# Mutating a nanobody against ribosomal protein uL23

A lysine sits in a loop just past a helix of uL23, beside a largely nonpolar surface that spans helices and strands. This is the site in question, and the target is a large ribosomal subunit protein from a Candidatus Woesearchaeota archaeon.

Target sequence: MNPYEILNFPKTTEKAIRIMDSENKLVFSVKRTAKKPEIKKAVETAFKVKVERVRTLITPQGEKKAYITLTKDTPAMDLASDLGIM

Starting nanobody: QVQLVESGGGLVQAGGSLRLSCAASGYEDDSVTLGWFRQAPGKEREGVAAMIVALGMLLYADSVKGRFTISRDKGKNTVYLQMDSLKPEDTATYYCAAKEIKAGGRVISHWGQGTQVTVSS

This is the structural model for those sequences.
């Protein structure tokens, strides 16, 4: 699987950071055509984590965002901070 | 064993440019994030730019987007941070980092000694 064709970039807005801390979720901009199983696999492969759930939406501007819930074993805030994503 | 050595820091006037270099070796491309962090006096260390090598993904702090560029010359085992349109707020010690991702999303961080960047008004 080629994660480059699935994940565009992480969202690092104040709201995304709050969600990361409070809900253990990563927020990514993803390819418009990306499906939830593909997003799950890309994240699990790239970050060596287990993904509990993926939700997606398309913004009015046409951006597809993914809300990726990690299992409790991996605090999303710690992962993002350690990698320098935020 | 991961080794990181930064260079290229210095004093520069606002609006100027600097290029930082980090000789970086001893990691596997499929499990590493290479990056630059900075720390100004009295502030917490913050991420500036990162390269998630397995994804080919480049990440930037909002404060440096459009002004800073991270890159890598794999043949020279060197990571660069090109800093353009420098502002006094960019004054900090800049650290190169190699962050190995292990099973379970655990991150082992390796840091260089840091190089000082001072931007005068």
């Amino acid at each position: 699987m080629n994660p480059y064709e699935i994940l565009n970039f992480p969202k690092t807005t104040e709201k995304a950071i709050r969600i990361m801390d409070s809900e253990n979720k990563l927020v990514f901009s993803v390819k418009r055509t990306a499906k939830k199983p593909e997003i799950k696999k890309a994240v699990e492969t790239a970050f060596k984590v287990k993904v509990e759930r993926v939700r997606t939406l398309i913004t009015p501007q046409g951006e597809k965002k993914a809300y990726i819930t990690l299992t409790k074993d991996t605090p999303a805030m710690d992962l993002a901070s350690d990698l320098g994503i935020m | 064993q991961v080794q990181l050595v930064e260079s290229g820091g210095g004093l520069v006037q606002a609006g100027g440019s600097l290029r930082l270099s980090c000789a970086a070796s001893g990691y596997e491309d499929d499990s590493v994030t290479l990056g630059w962090f900075r720390q100004a006096p009295g502030k917490e260390r913050e991420g500036v730019a990162a390269m998630i090598v397995a994804l080919g993904m480049l990440l930037y702090a909002d404060s440096v987007k459009g002004r800073f560029t991270i890159s890598r010359d794999k043949g020279k085992n060197t990571v660069y941070l090109q800093m353009d349109s420098l502002k006094p707020e960019d004054t900090a010690t800049y650290y190169c980092a190699a962050k190995e991702i292990k099973a379970g999303g655990r991150v082992i961080s390796h840091w260089g000694q840091g190089t000082q960047v001072t931007v005068s008004s």

All structures and outcomes here are computed predictions, so real binding may differ. Numbering is sequential along each chain rather than by an antibody scheme, and "position" always refers to the nanobody.

Initially, CDR2 lies against target residues including Y4, F9 and F47, while CDR3 hydrogen-bonds to target K48 and covers target D82 and L83. Each step mutates the incumbent, the best design so far.

## L to F at position 55, K to H at position 99

Binder L55 touches target P3, Y4 and A46, while binder K99 meets target L83 and hydrogen-bonds to the backbone of target D82. Can this variant out-bind the incumbent in the model?

No, it falls short. No reliable pose emerges, and the cost of a rigid ring cannot be separated from that of losing the lysine.

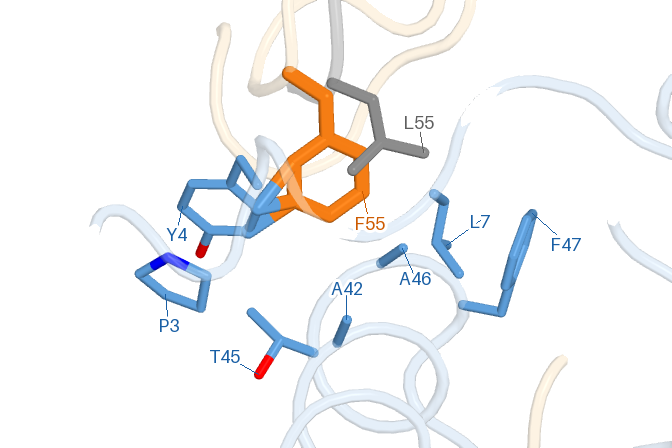
L to F at position 55, old side chain gray and new orange, with target residues including P3, Y4 and A46 in blue. In every panel, a dashed line is a polar contact in that particular model; some don't hold up in repeat predictions, and the text doesn't count them.

## V to A at position 107

Binder V107, in CDR3, rests on target D82 and L83. Is predicted binding tighter or looser after the mutation?

Looser. The model cannot place the variant confidently, but alanine probably covers too little of this helix.

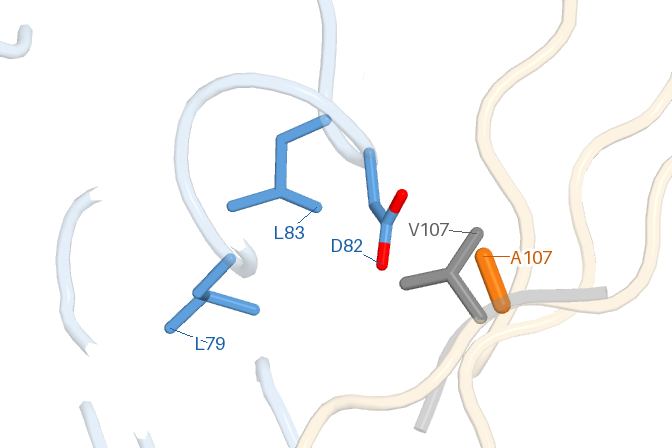
V to A at position 107, near target L79, D82 and L83.

## M to F at position 57, K to M at position 99

Binder M57, in CDR2, contacts target L7, F9 and F28, and binder K99 bonds to the backbone of target D82. What's the verdict on this pair?

Unfavourable, with weaker predicted binding. The pose is uncertain. Methionine cannot replace lysine's hydrogen bond, though either mutation could be responsible.

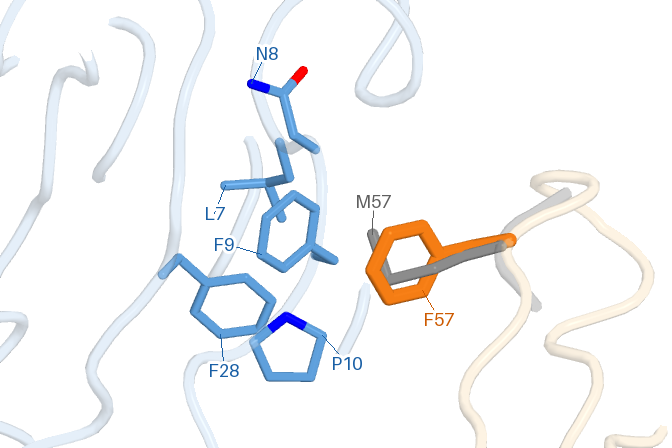
M to F at position 57, overlaid on the earlier pose beside target L7, F9 and F28.

## A to L at position 54, L to V at position 59

In CDR2, A54 only grazes target Y4, and L59 lies against target P10 and I85. Is predicted binding preserved in this variant?

Preserved and improved, making it the incumbent. Binder L54 reaches target T45 and A46, V59 keeps its predecessor's partners, and binder I52 gains target I85. Leucine's longer reach onto the helix is a plausible cause, although neither mutation is tested alone.

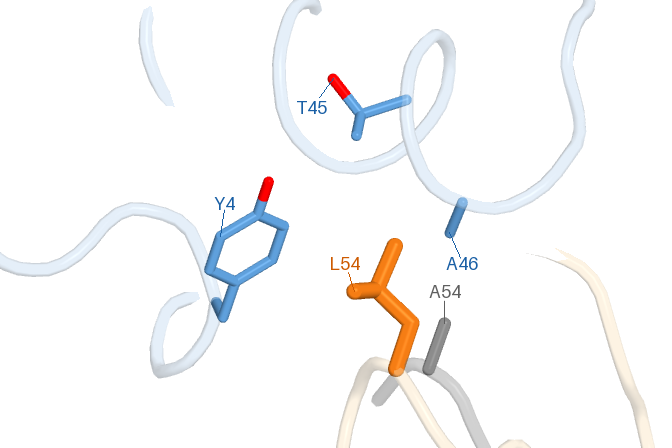
A to L at position 54, with target Y4, T45 and A46.

## M to I at position 57

Binder M57 now touches target L7, F9, P10 and F28. Could you tell me whether isoleucine improves the predicted affinity?

Yes, predicted affinity improves, and the mutation is kept. Binder I57 trades target P10 for N8, and binder S31, in CDR1, gains a hydrogen bond to the backbone of target T45. A shorter, stiffer side chain may seat the nanobody better against these strands.

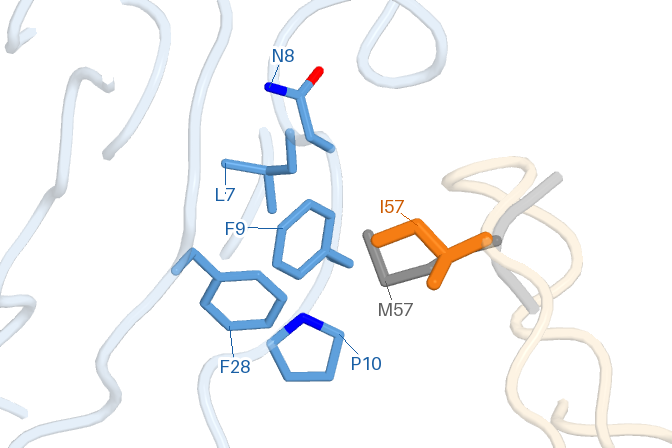
M to I at position 57, among target L7, N8, F9, P10 and F28.

## L to A at position 54, I to M at position 57

Binder L54 covers target T45 and A46, and binder I57 covers target L7, N8, F9 and F28. True or false: these reversions are expected to favour binding.

False; they are expected to disfavour it. Binder A54 merely brushes target P3 and Y4, although M57 adds target P10. Binder S31 loses its contacts, and binder D29 loses the salt bridge to target K48 present in the incumbent. CDR2 packing may therefore influence how CDR1 sits.

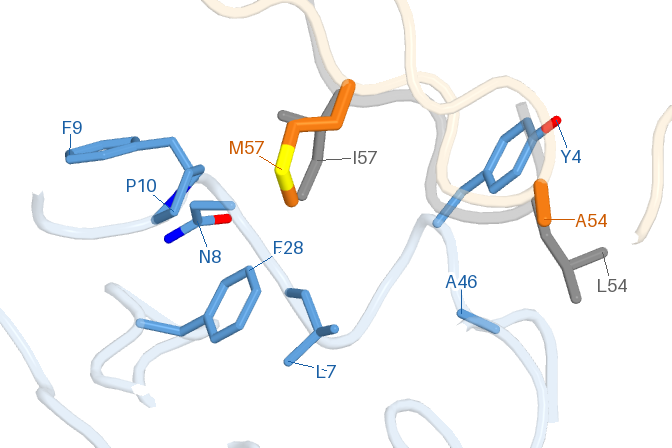
L to A at position 54 and I to M at position 57, near target Y4, F9, F28 and A46.

## I to L at position 52, I to K at position 101

Binder I52, in CDR2, touches target F47 and I85, while I101, in CDR3, touches target F47 and L83. Can this variant out-bind the incumbent?

No, it is predicted to fall far short, with no dependable pose. Putting a charge among nonpolar side chains is probably costly, but leucine's different branching may contribute.

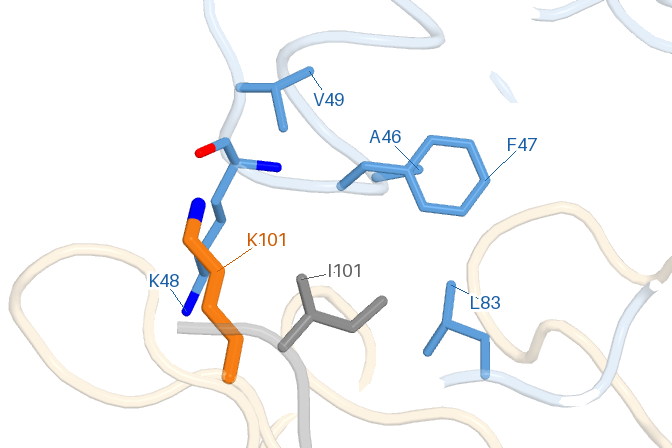
I to K at position 101, overlaid on the earlier pose near target F47, K48 and L83.

## I to W at position 57, G to K at position 104

Binder I57 sits by target F9 and F28, and the backbone of G104, in CDR3, bonds to target K48 and T74. Tighter or looser binding after these mutations?

Looser, the model predicts. Binder W57 adds hydrogen bonds to the backbone of target L7 and N8, while K104 keeps the backbone bonds and reaches target D73. However, binder S31 and L54 lose target T45, and binder I52 loses target F47. The added bulk may displace other parts of the interface.

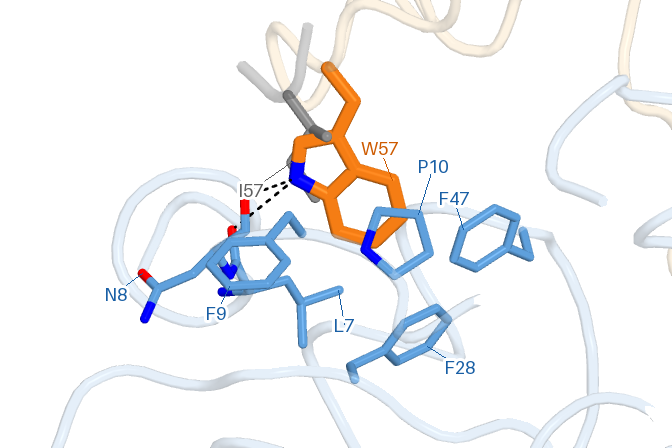
I to W at position 57, beside target L7, N8, F9 and F28.

## I to F at position 101, S to D at position 109

In CDR3, I101 lies against target F47 and L83, and S109 scarcely reaches target D82. What's the verdict here?

Unfavourable, with much weaker predicted binding and no trustworthy placement. The ring may crowd target F47, or the new carboxylate may repel target D82.

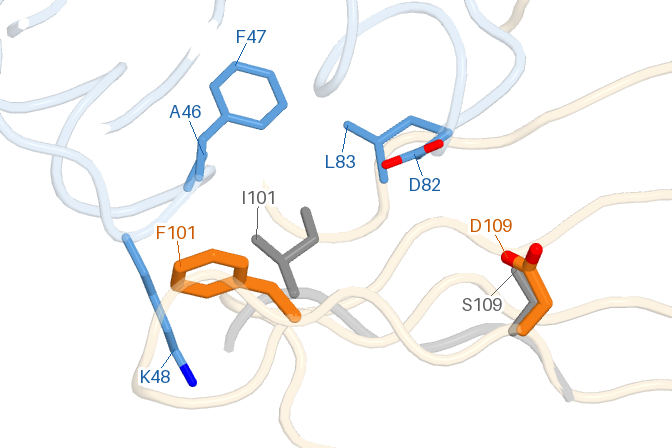
I to F at position 101 and S to D at position 109, overlaid on the earlier pose near target F47, D82 and L83.

## S to T at position 31, L to A at position 55

Binder S31 bonds to target T45 and touches target K48, while binder L55 now nestles among target P3, L7, A46 and F47. Is predicted binding preserved?

No, it is greatly reduced. Binder T31 keeps only target K48, A55 touches only target Y4, and the salt bridge from binder D29 disappears. Vacating a nonpolar patch and loosening CDR1 could both contribute.

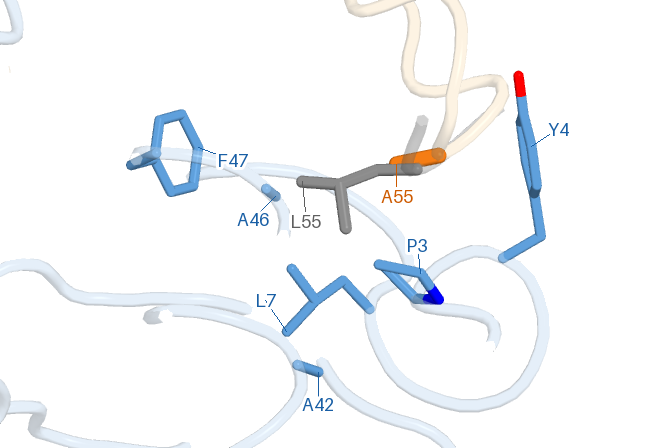
L to A at position 55, with target P3, Y4, L7, A46 and F47.

## L to Y at position 55, G to L at position 56

Binder L55 occupies that same patch, and neighbouring G56 skims target Y4. Would you say these mutations improve affinity?

No, predicted affinity drops sharply. Binder Y55 contacts just target P3 and Y4, L56 finds no lasting partner, and binder D29 and S31 lose their contacts. Tyrosine may be too large or polar for the space leucine fills.

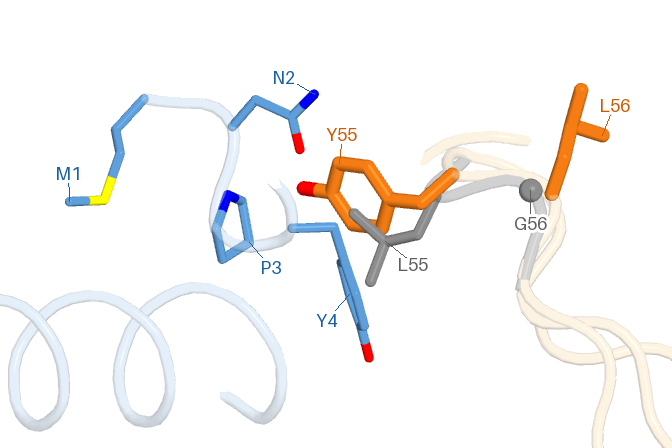
L to Y at position 55 and G to L at position 56, near target P3 and Y4, with the old binder overlaid on the new pose.

## G to I at position 104

Binder G104 hydrogen-bonds through its backbone to target K48 and T74. True or false: isoleucine here would favour binding.

False; it is predicted to disfavour binding strongly. The model settles on no clear pose. Glycine may permit a loop shape that a branched residue adopts poorly.

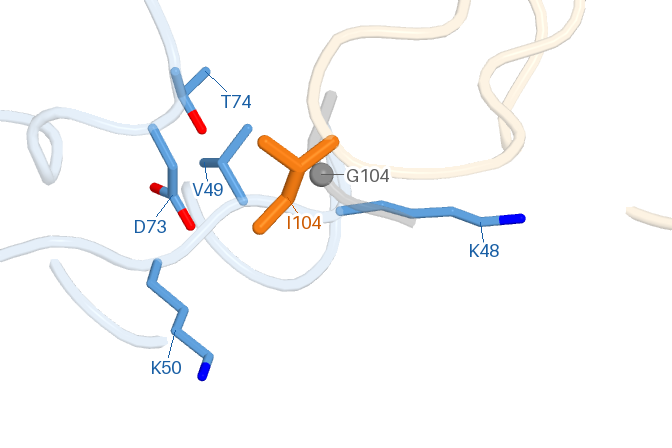
G to I at position 104, near target K48, D73 and T74.

## L to V at position 54, V to Y at position 107

Binder L54 meets target T45 and A46, and binder V107 meets target D82 and L83. Can this variant out-bind the incumbent?

No, its predicted binding falls far short. Binder Y107 adds target L79, and binder K99 gains a salt bridge to target D82. Binder V54 gains a backbone bond to target Y4 but loses target T45, and binder D29 and S31 disengage. Gains around CDR3 apparently fail to repay those losses.

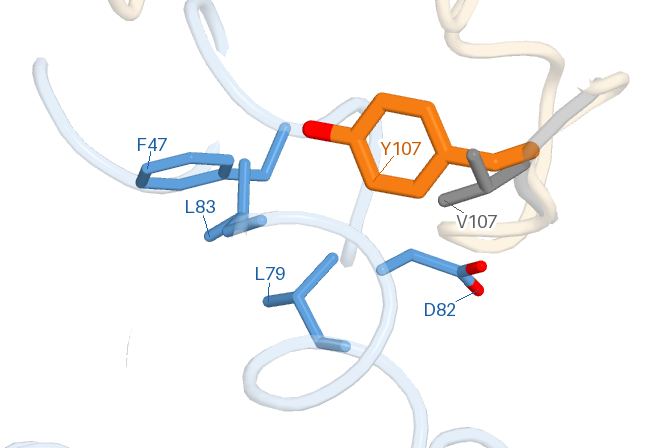
V to Y at position 107, with target F47, L79, D82 and L83.

## S to K at position 31, V to I at position 107

Binder S31 contacts target T45 and K48, and binder V107 sits on target D82 and L83. What's the verdict on enlarging both?

Unfavourable, with far weaker predicted binding and an unresolved pose. The new lysine might repel target K48, though crowding by isoleucine cannot be excluded.

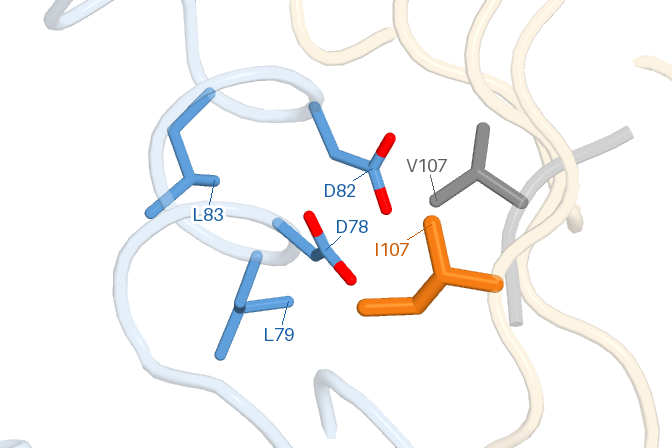
V to I at position 107, beside target D78, L79, D82 and L83.

## I to H at position 52, G to R at position 56

Binder I52 touches target F47 and I85, and binder G56 hardly meets target Y4. Is predicted binding preserved in this variant?

Preserved and improved, so both mutations are carried forward. Binder H52 lies against target A46 and F47 and hydrogen-bonds to the former's backbone. Binder R56 rests on target Y4, and binder L54 gains target P3. Histidine's ability to both pack and bond may help, as may arginine's affinity for aromatic rings, but their shares are unknown.

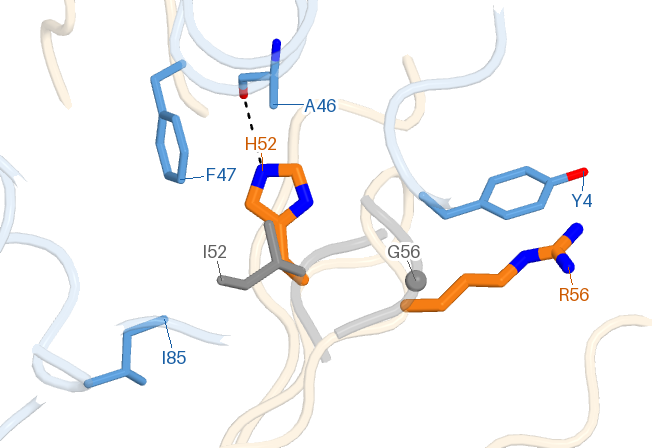
I to H at position 52 and G to R at position 56, with target Y4, A46, F47 and I85.

## T to M at position 33

Binder T33, in CDR1, makes only glancing contact with target L83. Tighter or looser binding with methionine?

Much looser, by prediction. Binder M33 packs against target L83 and I85, but binder D29 and S31 let go of the target. Accommodating the longer side chain probably pulls CDR1 away from target T45 and K48.

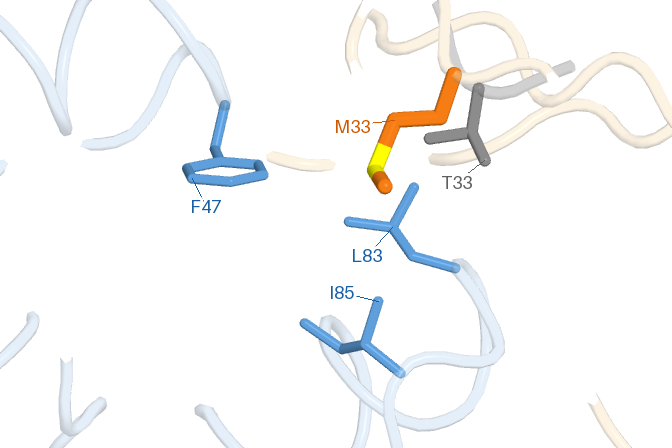
T to M at position 33, near target F47, L83 and I85.

## I to M at position 57, G to I at position 104

Binder I57 now touches target N8, F9 and P10, and binder G104 still bonds to target K48 and T74. Could you tell me whether this pair improves affinity?

No, predicted affinity drops steeply. Binder M57 swaps target N8 for F28, and I104 keeps the bond to target K48 but loses target T74. Earlier single mutations suggest that both changes carry a cost.

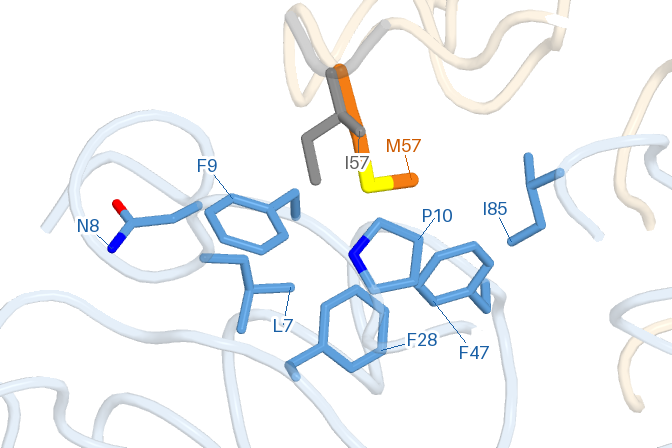
I to M at position 57, among target N8, F9, P10 and F28.

## G to I at position 104, with H52 and R56 present

Binder G104 has the same partners, target K48 and T74. True or false: isoleucine alone would favour binding in this incumbent.

False; predicted binding is far weaker. Binder I104 keeps the backbone bonds and adds target D73, while binder I101 gains packing against target K48. These contacts do not explain the loss, though loop strain might.

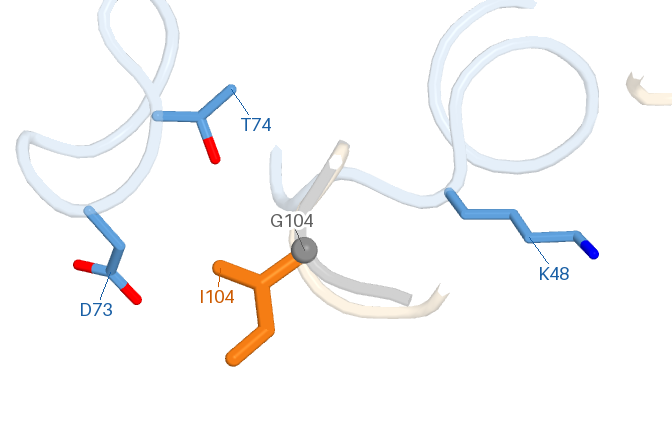
G to I at position 104, beside target K48, D73 and T74.

## The resulting design and what the target wants

The overall best carries I to H at position 52, A to L at position 54, G to R at position 56, M to I at position 57 and L to V at position 59. It is predicted to bind far better than the starting nanobody, with moderate confidence in the interface.

Final sequence: QVQLVESGGGLVQAGGSLRLSCAASGYEDDSVTLGWFRQAPGKEREGVAAMHVLLRILVYADSVKGRFTISRDKGKNTVYLQMDSLKPEDTATYYCAAKEIKAGGRVISHWGQGTQVTVSS

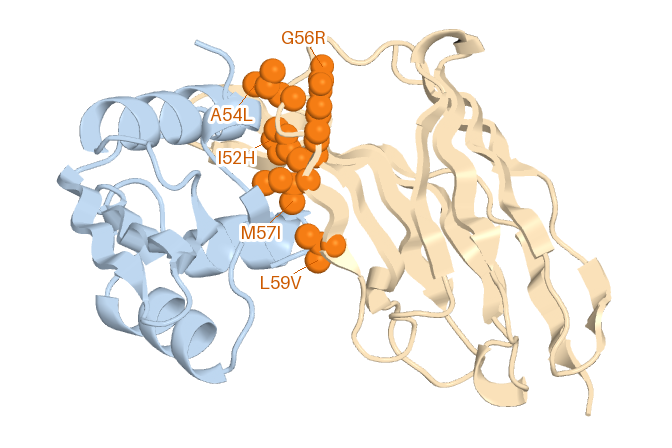
The final complex, with the target pale blue, the binder pale orange and side chains that differ from the start as orange spheres.

The predictions favour medium-sized aliphatic side chains across CDR2: leucines at positions 54 and 55 against the helices bearing target P3 and A46, isoleucine at position 57 by target F9, and valine at position 59 by target P10 and I85. Histidine at position 52 and arginine at position 56 are favoured together, engaging target A46 and Y4. Of the gains, only isoleucine at position 57 is isolated.

In CDR3, they favour keeping I101 against target F47 and L83, K99 and V107 against target D82 and L83, and G104 and G105 along the backbone of target K48. In CDR1, acidic D29 and small, polar S31 hold target K48 and T45.

They argue most directly against isoleucine at position 104, methionine at position 33 and alanine at position 107. Paired mutations also caution against rings at positions 55 and 101, alanine at position 55, and lysine at position 31 or 101. Extra contacts are a poor trade in these models when CDR1 loses its hold around target K48.